Side-chain changes in a minibinder against a putative holo-[acyl-carrier-protein] synthase

The target was a putative holo-[acyl-carrier-protein] synthase from Erysipelotrichaceae. Its site consisted mostly of beta strands, with aliphatic side chains bordered by polar and acidic ones.

Target sequence: MLGVDIVDMLRIDLEKPIISHVLTQPEIAEFSSKHTTTQKKQYFAGRFAAKEAIFKATQDKDYLQYSILNDESGKPYIKDHPELEVSISHDANIAIAIVQDTSHK

Starting binder, 86 residues: SSPAEDEARQARIRRQIRSIFRTARSVEELVRRMIRFVRRVRRNKNFRPFRRALLKFFKKLRSRARKLGEREEARLAAELVALLSQ

Co-folded model of the target and the binder:
Amino acid sequence: MLGVDIVDMLRIDLEKPIISHVLTQPEIAEFSSKHTTTQKKQYFAGRFAAKEAIFKATQDKDYLQYSILNDESGKPYIKDHPELEVSISHDANIAIAIVQDTSHK
Amino acid sequence: SSPAEDEARQARIRRQIRSIFRTARSVEELVRRMIRFVRRVRRNKNFRPFRRALLKFFKKLRSRARKLGEREEARLAAELVALLSQ
């Protein structure tokens, strides 16, 4: 099954408490390591879009069950869910994510 | 048109794209609605900034749909990629 979603980066407000409602602690560590507000917004928007795409692919709305982390090459993966593949793109102030459940056709 | 008018029109296009993503019940429906939308707006200068992002995304969607054997999703994604490449 495939899930897809899009988030508007211009509507991200990093001062709101939504970050801890969406990001897991390992993700917050990656988020906090970003050097600029733009990089932080890109990171959050990408993970939010990916979590919405996970919901659409799996029917699971629990954002905090999934940690989407960067590997050594900077490619995103979903920790402890090898059956879930993720791609995230940023451009034109939008973040777009696709999640693929490879456990069945 | 002024820069402020262009920005407002781009914001409207962005909202329309997001609405398709949020309200589509399946990836197949999403791609079908995106094909119809892009055919309406592809010559609009305020759509141009989104073209590269959408093309990159739907190329990835096409590839993943092919790997999963999702034939109709792959076919529709290929149609949309072709449209965005014109």

The helical binder initially covered the target's Leu2, Val4, Ile6, Ile94, Ile96 and Ile98, and formed salt bridges to its Asp8, Glu85 and Asp91. All structures were computed, so every binding effect below is a prediction rather than a measurement. Each trial mutated the binder and was compared with the parent sequence, meaning the best design up to that point.

1. Valine in place of Arg18 was predicted to be highly advantageous. Both side chains lay against the target's Ile6 from helix 1, but arginine also put a positive charge near the target's Arg11. Valine probably relieved that repulsion while offering Ile6 a nonpolar partner. The mutation was carried forward.

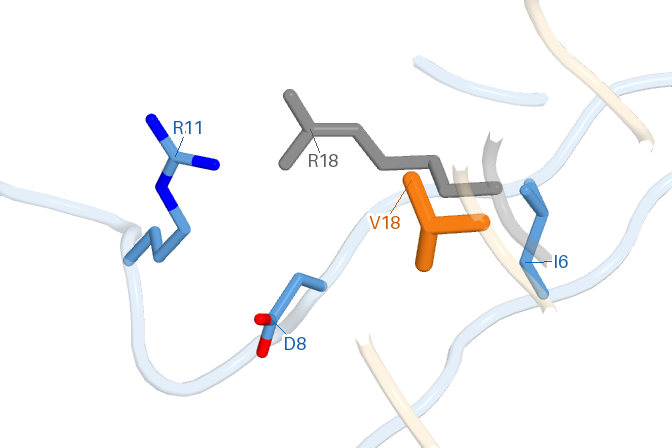
Valine (orange) in place of binder Arg18 (gray), with the target's Ile6, Asp8 and Arg11 in blue. Each close-up shows one of several predicted models, with close polar atoms joined by dashes; the text counts only contacts that most of the models share.

2. Lysine in place of Phe21, together with glycine in place of Glu73, was computed to be unfavorable. Lysine formed a salt bridge with the target's Asp5 and a hydrogen bond to its Ile6 backbone, but gave up phenylalanine's contacts with target Val4, Ile96 and Lys56. Glycine lost a marginal contact with target Leu2. Reduced nonpolar burial or a less stable helix 4 could have been responsible, and the pair was not kept.

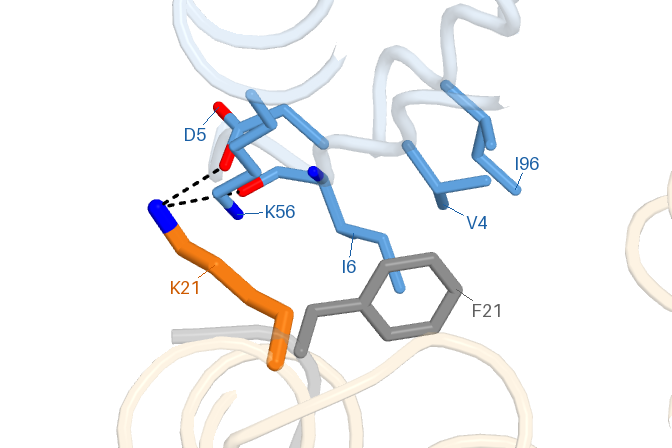
Lysine in place of binder Phe21, with target Val4, Asp5, Ile6, Lys56 and Ile96.

3. Tryptophan in place of Phe57 was predicted to destabilize the complex greatly. The larger ring on helix 3 still met the target's Val4, Ile96 and Ile98 and added Ala97, while binder Phe21 lost target Val4. This suggested that the extra bulk disturbed neighboring packing.

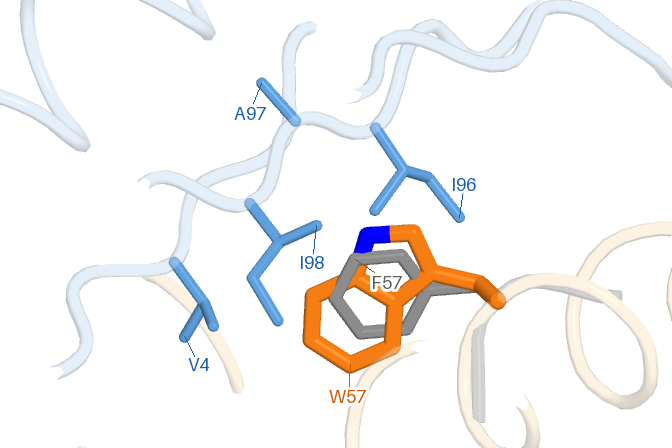
Tryptophan in place of binder Phe57, with target Val4, Ile96, Ala97 and Ile98.

4. Valine in place of Glu73 was predicted to be tolerated, with no clear gain. The glutamate on helix 4 had only grazed the target's Leu2, and valine made no lasting contact, as might be expected of a peripheral position. The parent sequence stayed unchanged.

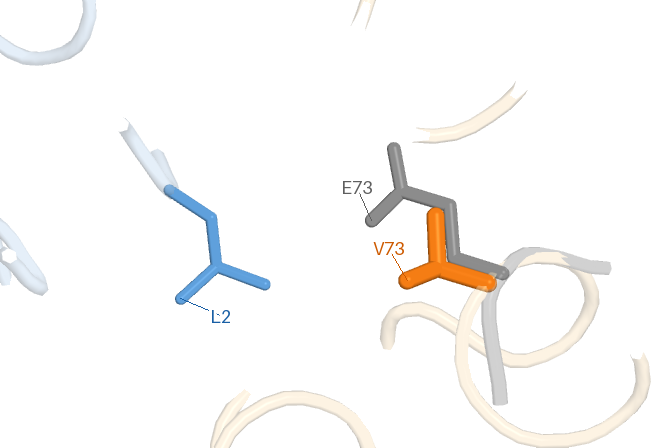
Valine in place of binder Glu73, with target Leu2.

5. With tryptophan in place of Phe50, the design was expected to be a weaker binder. This helix 3 residue kept the target's loop residue Ala92 and reached its Ile94, but binder Arg14 no longer rested against target Asp8. The bigger ring may have crowded that end of the interface.

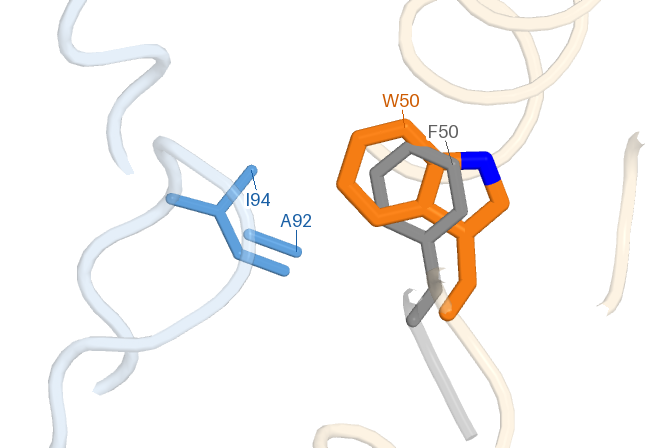
Tryptophan in place of binder Phe50, with target Ala92 and Ile94.

6. Tyrosine in place of Val27 was computed to be unfavorable. Either residue touched the target's Leu2 from helix 2. Binder Arg22 gained polar bonds to target Asp5 and the Ile6 backbone, while binder Phe21 lost target Ile96, so accommodating the ring perhaps shifted helix 1.

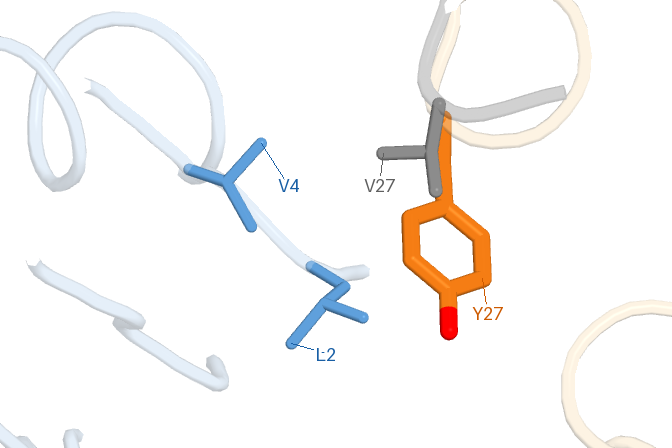
Tyrosine in place of binder Val27, with target Leu2 and Val4.

7. Serine in place of Leu61 was predicted to be severely damaging. Leucine, on helix 3, had only brushed the target's Leu2, Val4 and Ile98. Serine retained just the faint Ile98 contact, and binder Phe21 lost target Val4. Despite its light contacts, leucine probably supported the surrounding hydrophobic packing in a way a small polar residue could not.

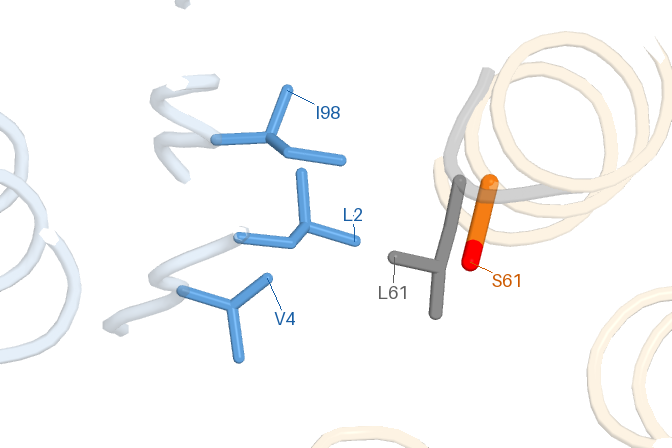
Serine in place of binder Leu61, with target Leu2, Val4 and Ile98.

8. Methionine in place of Ala65 was computed to be strongly unfavorable. It turned a glancing contact with the target's Leu2 into a full one, but its helix 3 neighbors suffered: Arg64 stopped packing against target Gln100, and Leu68 lost target Leu2. There appeared to be little room for a long side chain.

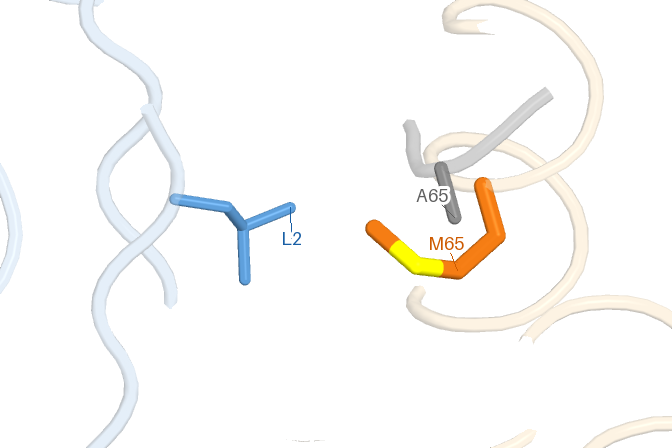
Methionine in place of binder Ala65, with target Leu2.

9. Serine in place of Ala53, combined with leucine in place of Phe57, was expected to give a much weaker binder. Serine exchanged alanine's packing against the target's Asp91 for a hydrogen bond. Leucine held target Ile96 and Ile98 but lost Val4, and binder Phe21 lost target Ile96. Thinner nonpolar coverage was a possible cause, though neither mutation was tested alone.

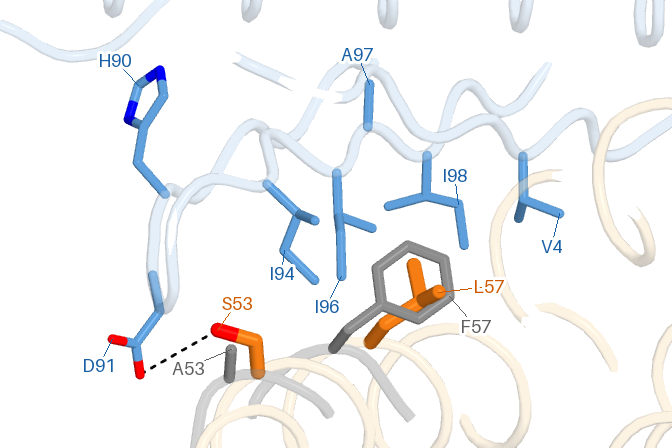
Serine and leucine in place of binder Ala53 and Phe57, with target residues including Val4, Asp91, Ile96 and Ile98.

10. Valine in place of Ala53, along with alanine in place of Arg64, was predicted to stabilize the complex. Where Ala53 had met only the target's Asp91, valine also reached Ser89, His90 and Ile94. Ala64 surrendered arginine's salt bridge to target Glu85 and hydrogen bonds to Ser87 and Gln100, keeping only faint contacts. Valine's broader packing may have outweighed those losses, or the polar bonds may have been worth little. Both mutations entered the parent sequence.

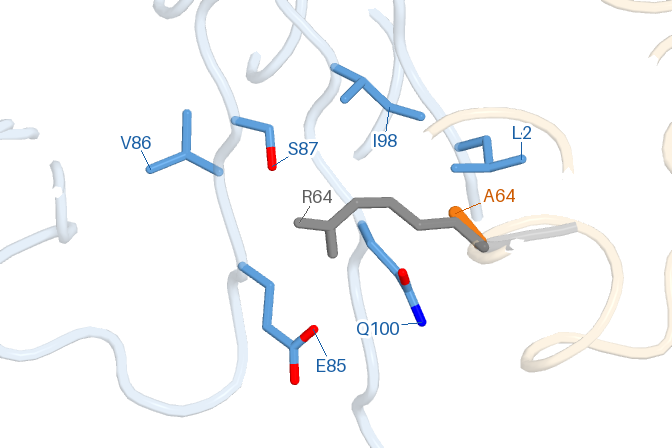
Alanine in place of binder Arg64, with target residues including Glu85, Ser87, Ile98 and Gln100.

11. Isoleucine in place of Leu61 was predicted to be damaging. Leucine in this parent sequence lay against the target's Ile98, and isoleucine added Leu2 and Val4, so the contacts did not explain the result. Branching close to the backbone may have suited this helical position less well.

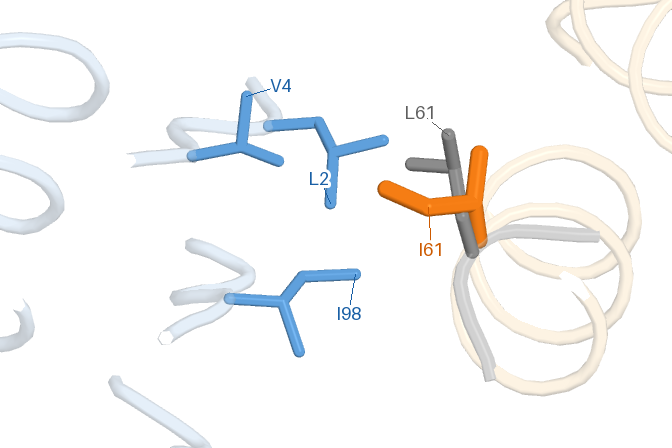
Isoleucine in place of binder Leu61, with target Leu2, Val4 and Ile98.

12. Arginine in place of Lys67 was computed to be about neutral. It preserved the salt bridge from helix 3 to the target's Glu85 and added a hydrogen bond to its Gln100. Either positive side chain seemed adequate, and lysine stayed.

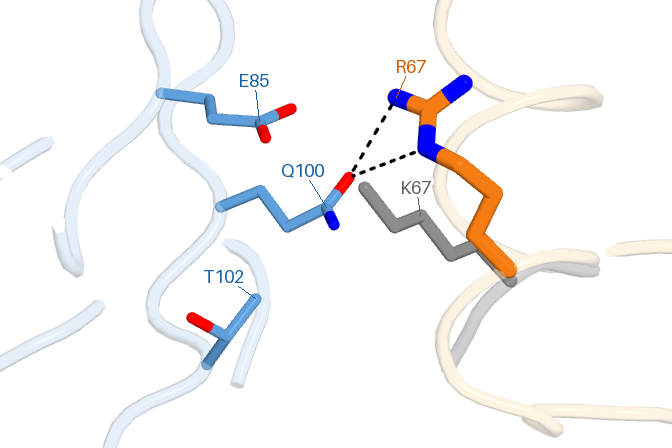
Arginine in place of binder Lys67, with target Glu85, Gln100 and Thr102.

13. Glutamine in place of Leu68 was predicted to be tolerated. Like leucine, it touched the target's Met1, Leu2 and Gln100, and it added hydrogen bonds to the backbone of target Met1 and Asp101. Those bonds may only have repaid the cost of taking an amide out of water. Leucine was retained.

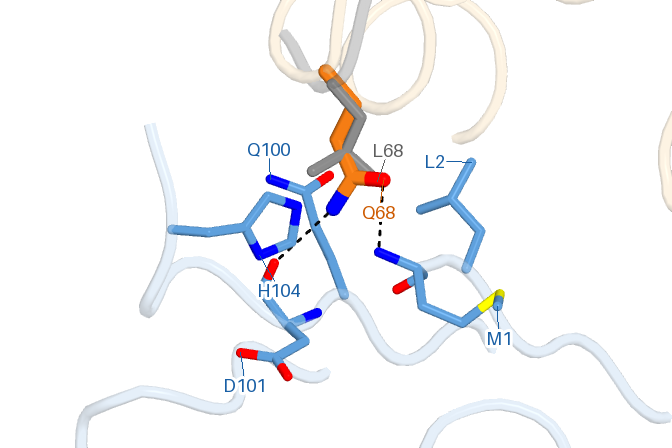
Glutamine in place of binder Leu68, with target Met1, Leu2, Gln100, Asp101 and His104.

14. Methionine in place of Phe21, paired with valine in place of Ala65, was predicted to destabilize the complex markedly. Methionine kept the target's Ile6 and Ile96 but lost Asp5. Valine, like alanine, scarcely reached target Leu2, and binder Leu68 lost that residue, as it had in trial 8. Removal of the ring, crowding at position 65, or both could have contributed.

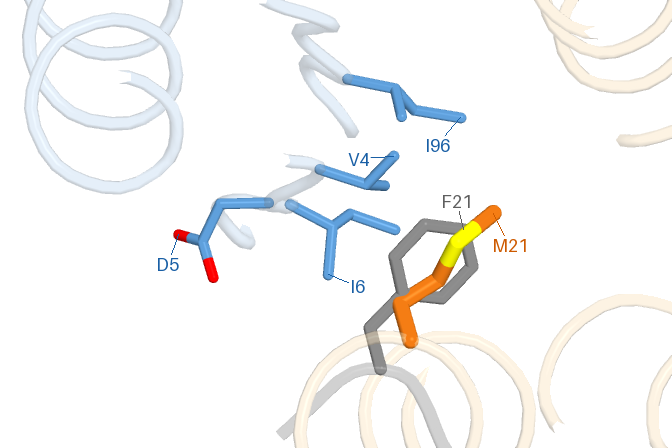
Methionine in place of binder Phe21, with target Val4, Asp5, Ile6 and Ile96.

15. Serine in place of Phe57 was computed to be favorable. Phenylalanine had covered the target's Val4, Ile96, Ala97 and Ile98, whereas serine met only Ile96, and binder Arg52 lost its salt bridge to target Asp91. However, binder Leu61 gained target Leu2 and Val4, and binder Lys60 hydrogen-bonded to target Ser89. Removing the ring may have let helix 3 settle differently against the strands. Leucine had been tried only alongside Ser53 and Arg64, so no simple size rule followed. Ser57 was carried forward.

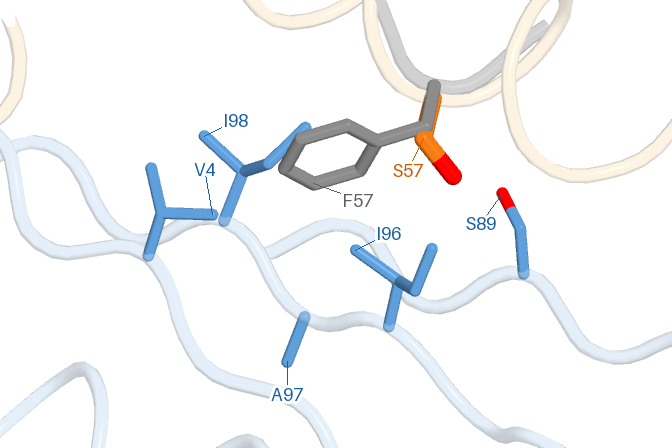
Serine in place of binder Phe57, with target Val4, Ser89, Ile96, Ala97 and Ile98.

16. Glutamine in place of Lys60 left predicted binding about the same. This helix 3 residue kept its hydrogen bond to the target's Ser89 and added one to Ser87, while binder Leu61 lost target Val4. The positive charge appeared dispensable, but the mutation was not adopted.

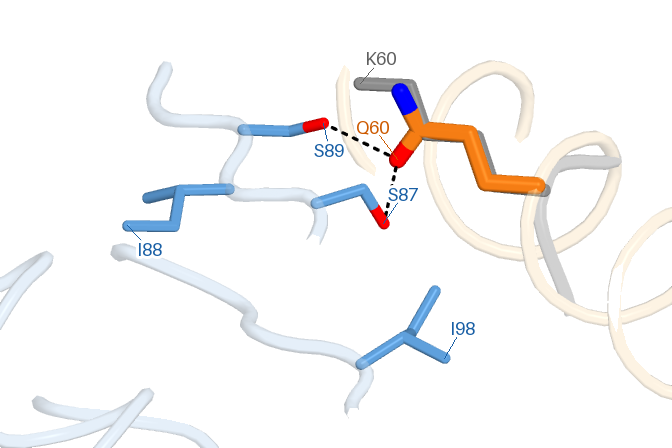
Glutamine in place of binder Lys60, with target Ser87, Ile88, Ser89 and Ile98.

17. Tryptophan in place of Leu68 was predicted to be tolerated without benefit. It retained the target's Gln100 and Thr102, left Leu2, and gained packing and hydrogen bonds with Glu85 and Lys105. Binder Glu70 gained a salt bridge to target Lys105, while binder Arg14 lost its bridge to target Asp8. Gains and losses seemingly canceled, and leucine stayed.

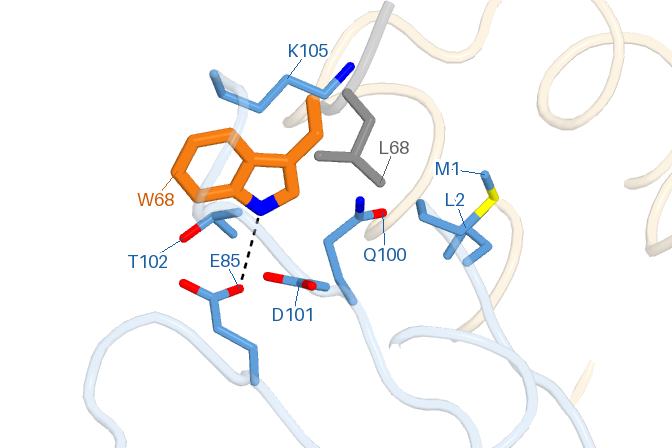
Tryptophan in place of binder Leu68, with target residues including Leu2, Glu85, Gln100, Thr102 and Lys105.

18. With histidine in place of Arg14 and methionine in place of Phe50, the design was expected to be a weaker binder. Histidine touched the target's Asp8 and Ile94 but lacked arginine's salt bridge to Asp8 and its reach to Leu10 and Asn93. Position 50 traded target Ala92 for Ile94. The lost charge pair was a plausible cost, although the two mutations could not be separated.

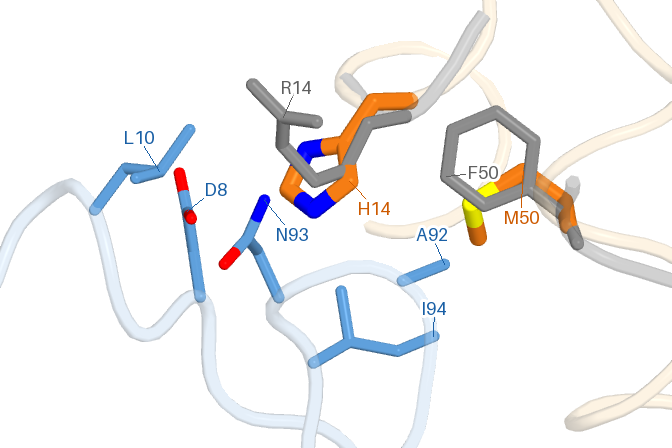
Histidine and methionine in place of binder Arg14 and Phe50, with target Asp8, Leu10, Ala92, Asn93 and Ile94.

19. Isoleucine in place of Val27 was computed to be roughly neutral. Its contact moved from the target's Leu2 to Val4, and binder Leu61 also lost Leu2. One aliphatic contact apparently substituted for another, and valine remained.

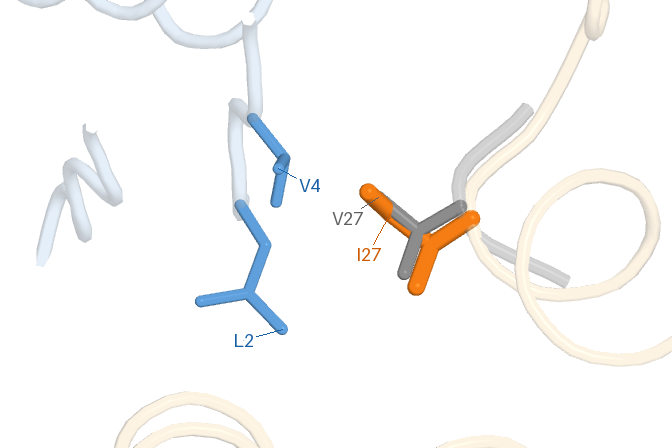
Isoleucine in place of binder Val27, with target Leu2 and Val4.

The best design overall came from trial 15 and carried Val18, Val53, Ser57 and Ala64. It was expected to be a much stronger binder than the start, and its interface was modeled with confidence.

Final binder: SSPAEDEARQARIRRQIVSIFRTARSVEELVRRMIRFVRRVRRNKNFRPFRRVLLKSFKKLRSAARKLGEREEARLAAELVALLSQ

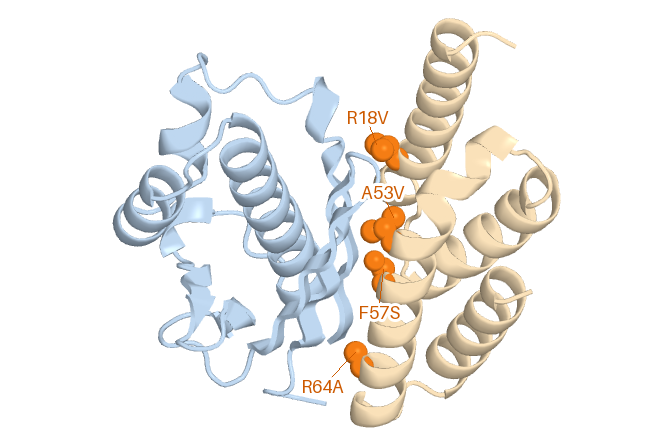
The whole final complex, with the target pale blue, the binder pale orange and side chains that differ from the start as orange spheres.

The predictions favored a binder that covered the target's aliphatic strands without crowding them. On helix 1, that meant valine at 18 against target Ile6, avoiding a positive charge near target Arg11. Binder Phe21 over target Val4, Ile6 and Ile96, and binder Arg14 beside target Asp8, also seemed worth keeping, though both were changed only in paired mutations. On helix 2, position 27 suited valine or isoleucine.

On helix 3, the predictions favored phenylalanine at 50 beside target Ala92, leucine at 61 over target Leu2, Val4 and Ile98, and a small alanine at 65. Val53 and Ala64 were favored as a pair, and with them present, serine was preferred to phenylalanine at 57. Positions 60, 67, 68 and 73 accepted substitutions, and extra hydrogen bonds from the first three brought no clear predicted gain. The changes to avoid were tyrosine at 27, tryptophan at 50 or 57, added bulk at 65, and a small polar or beta-branched residue at 61.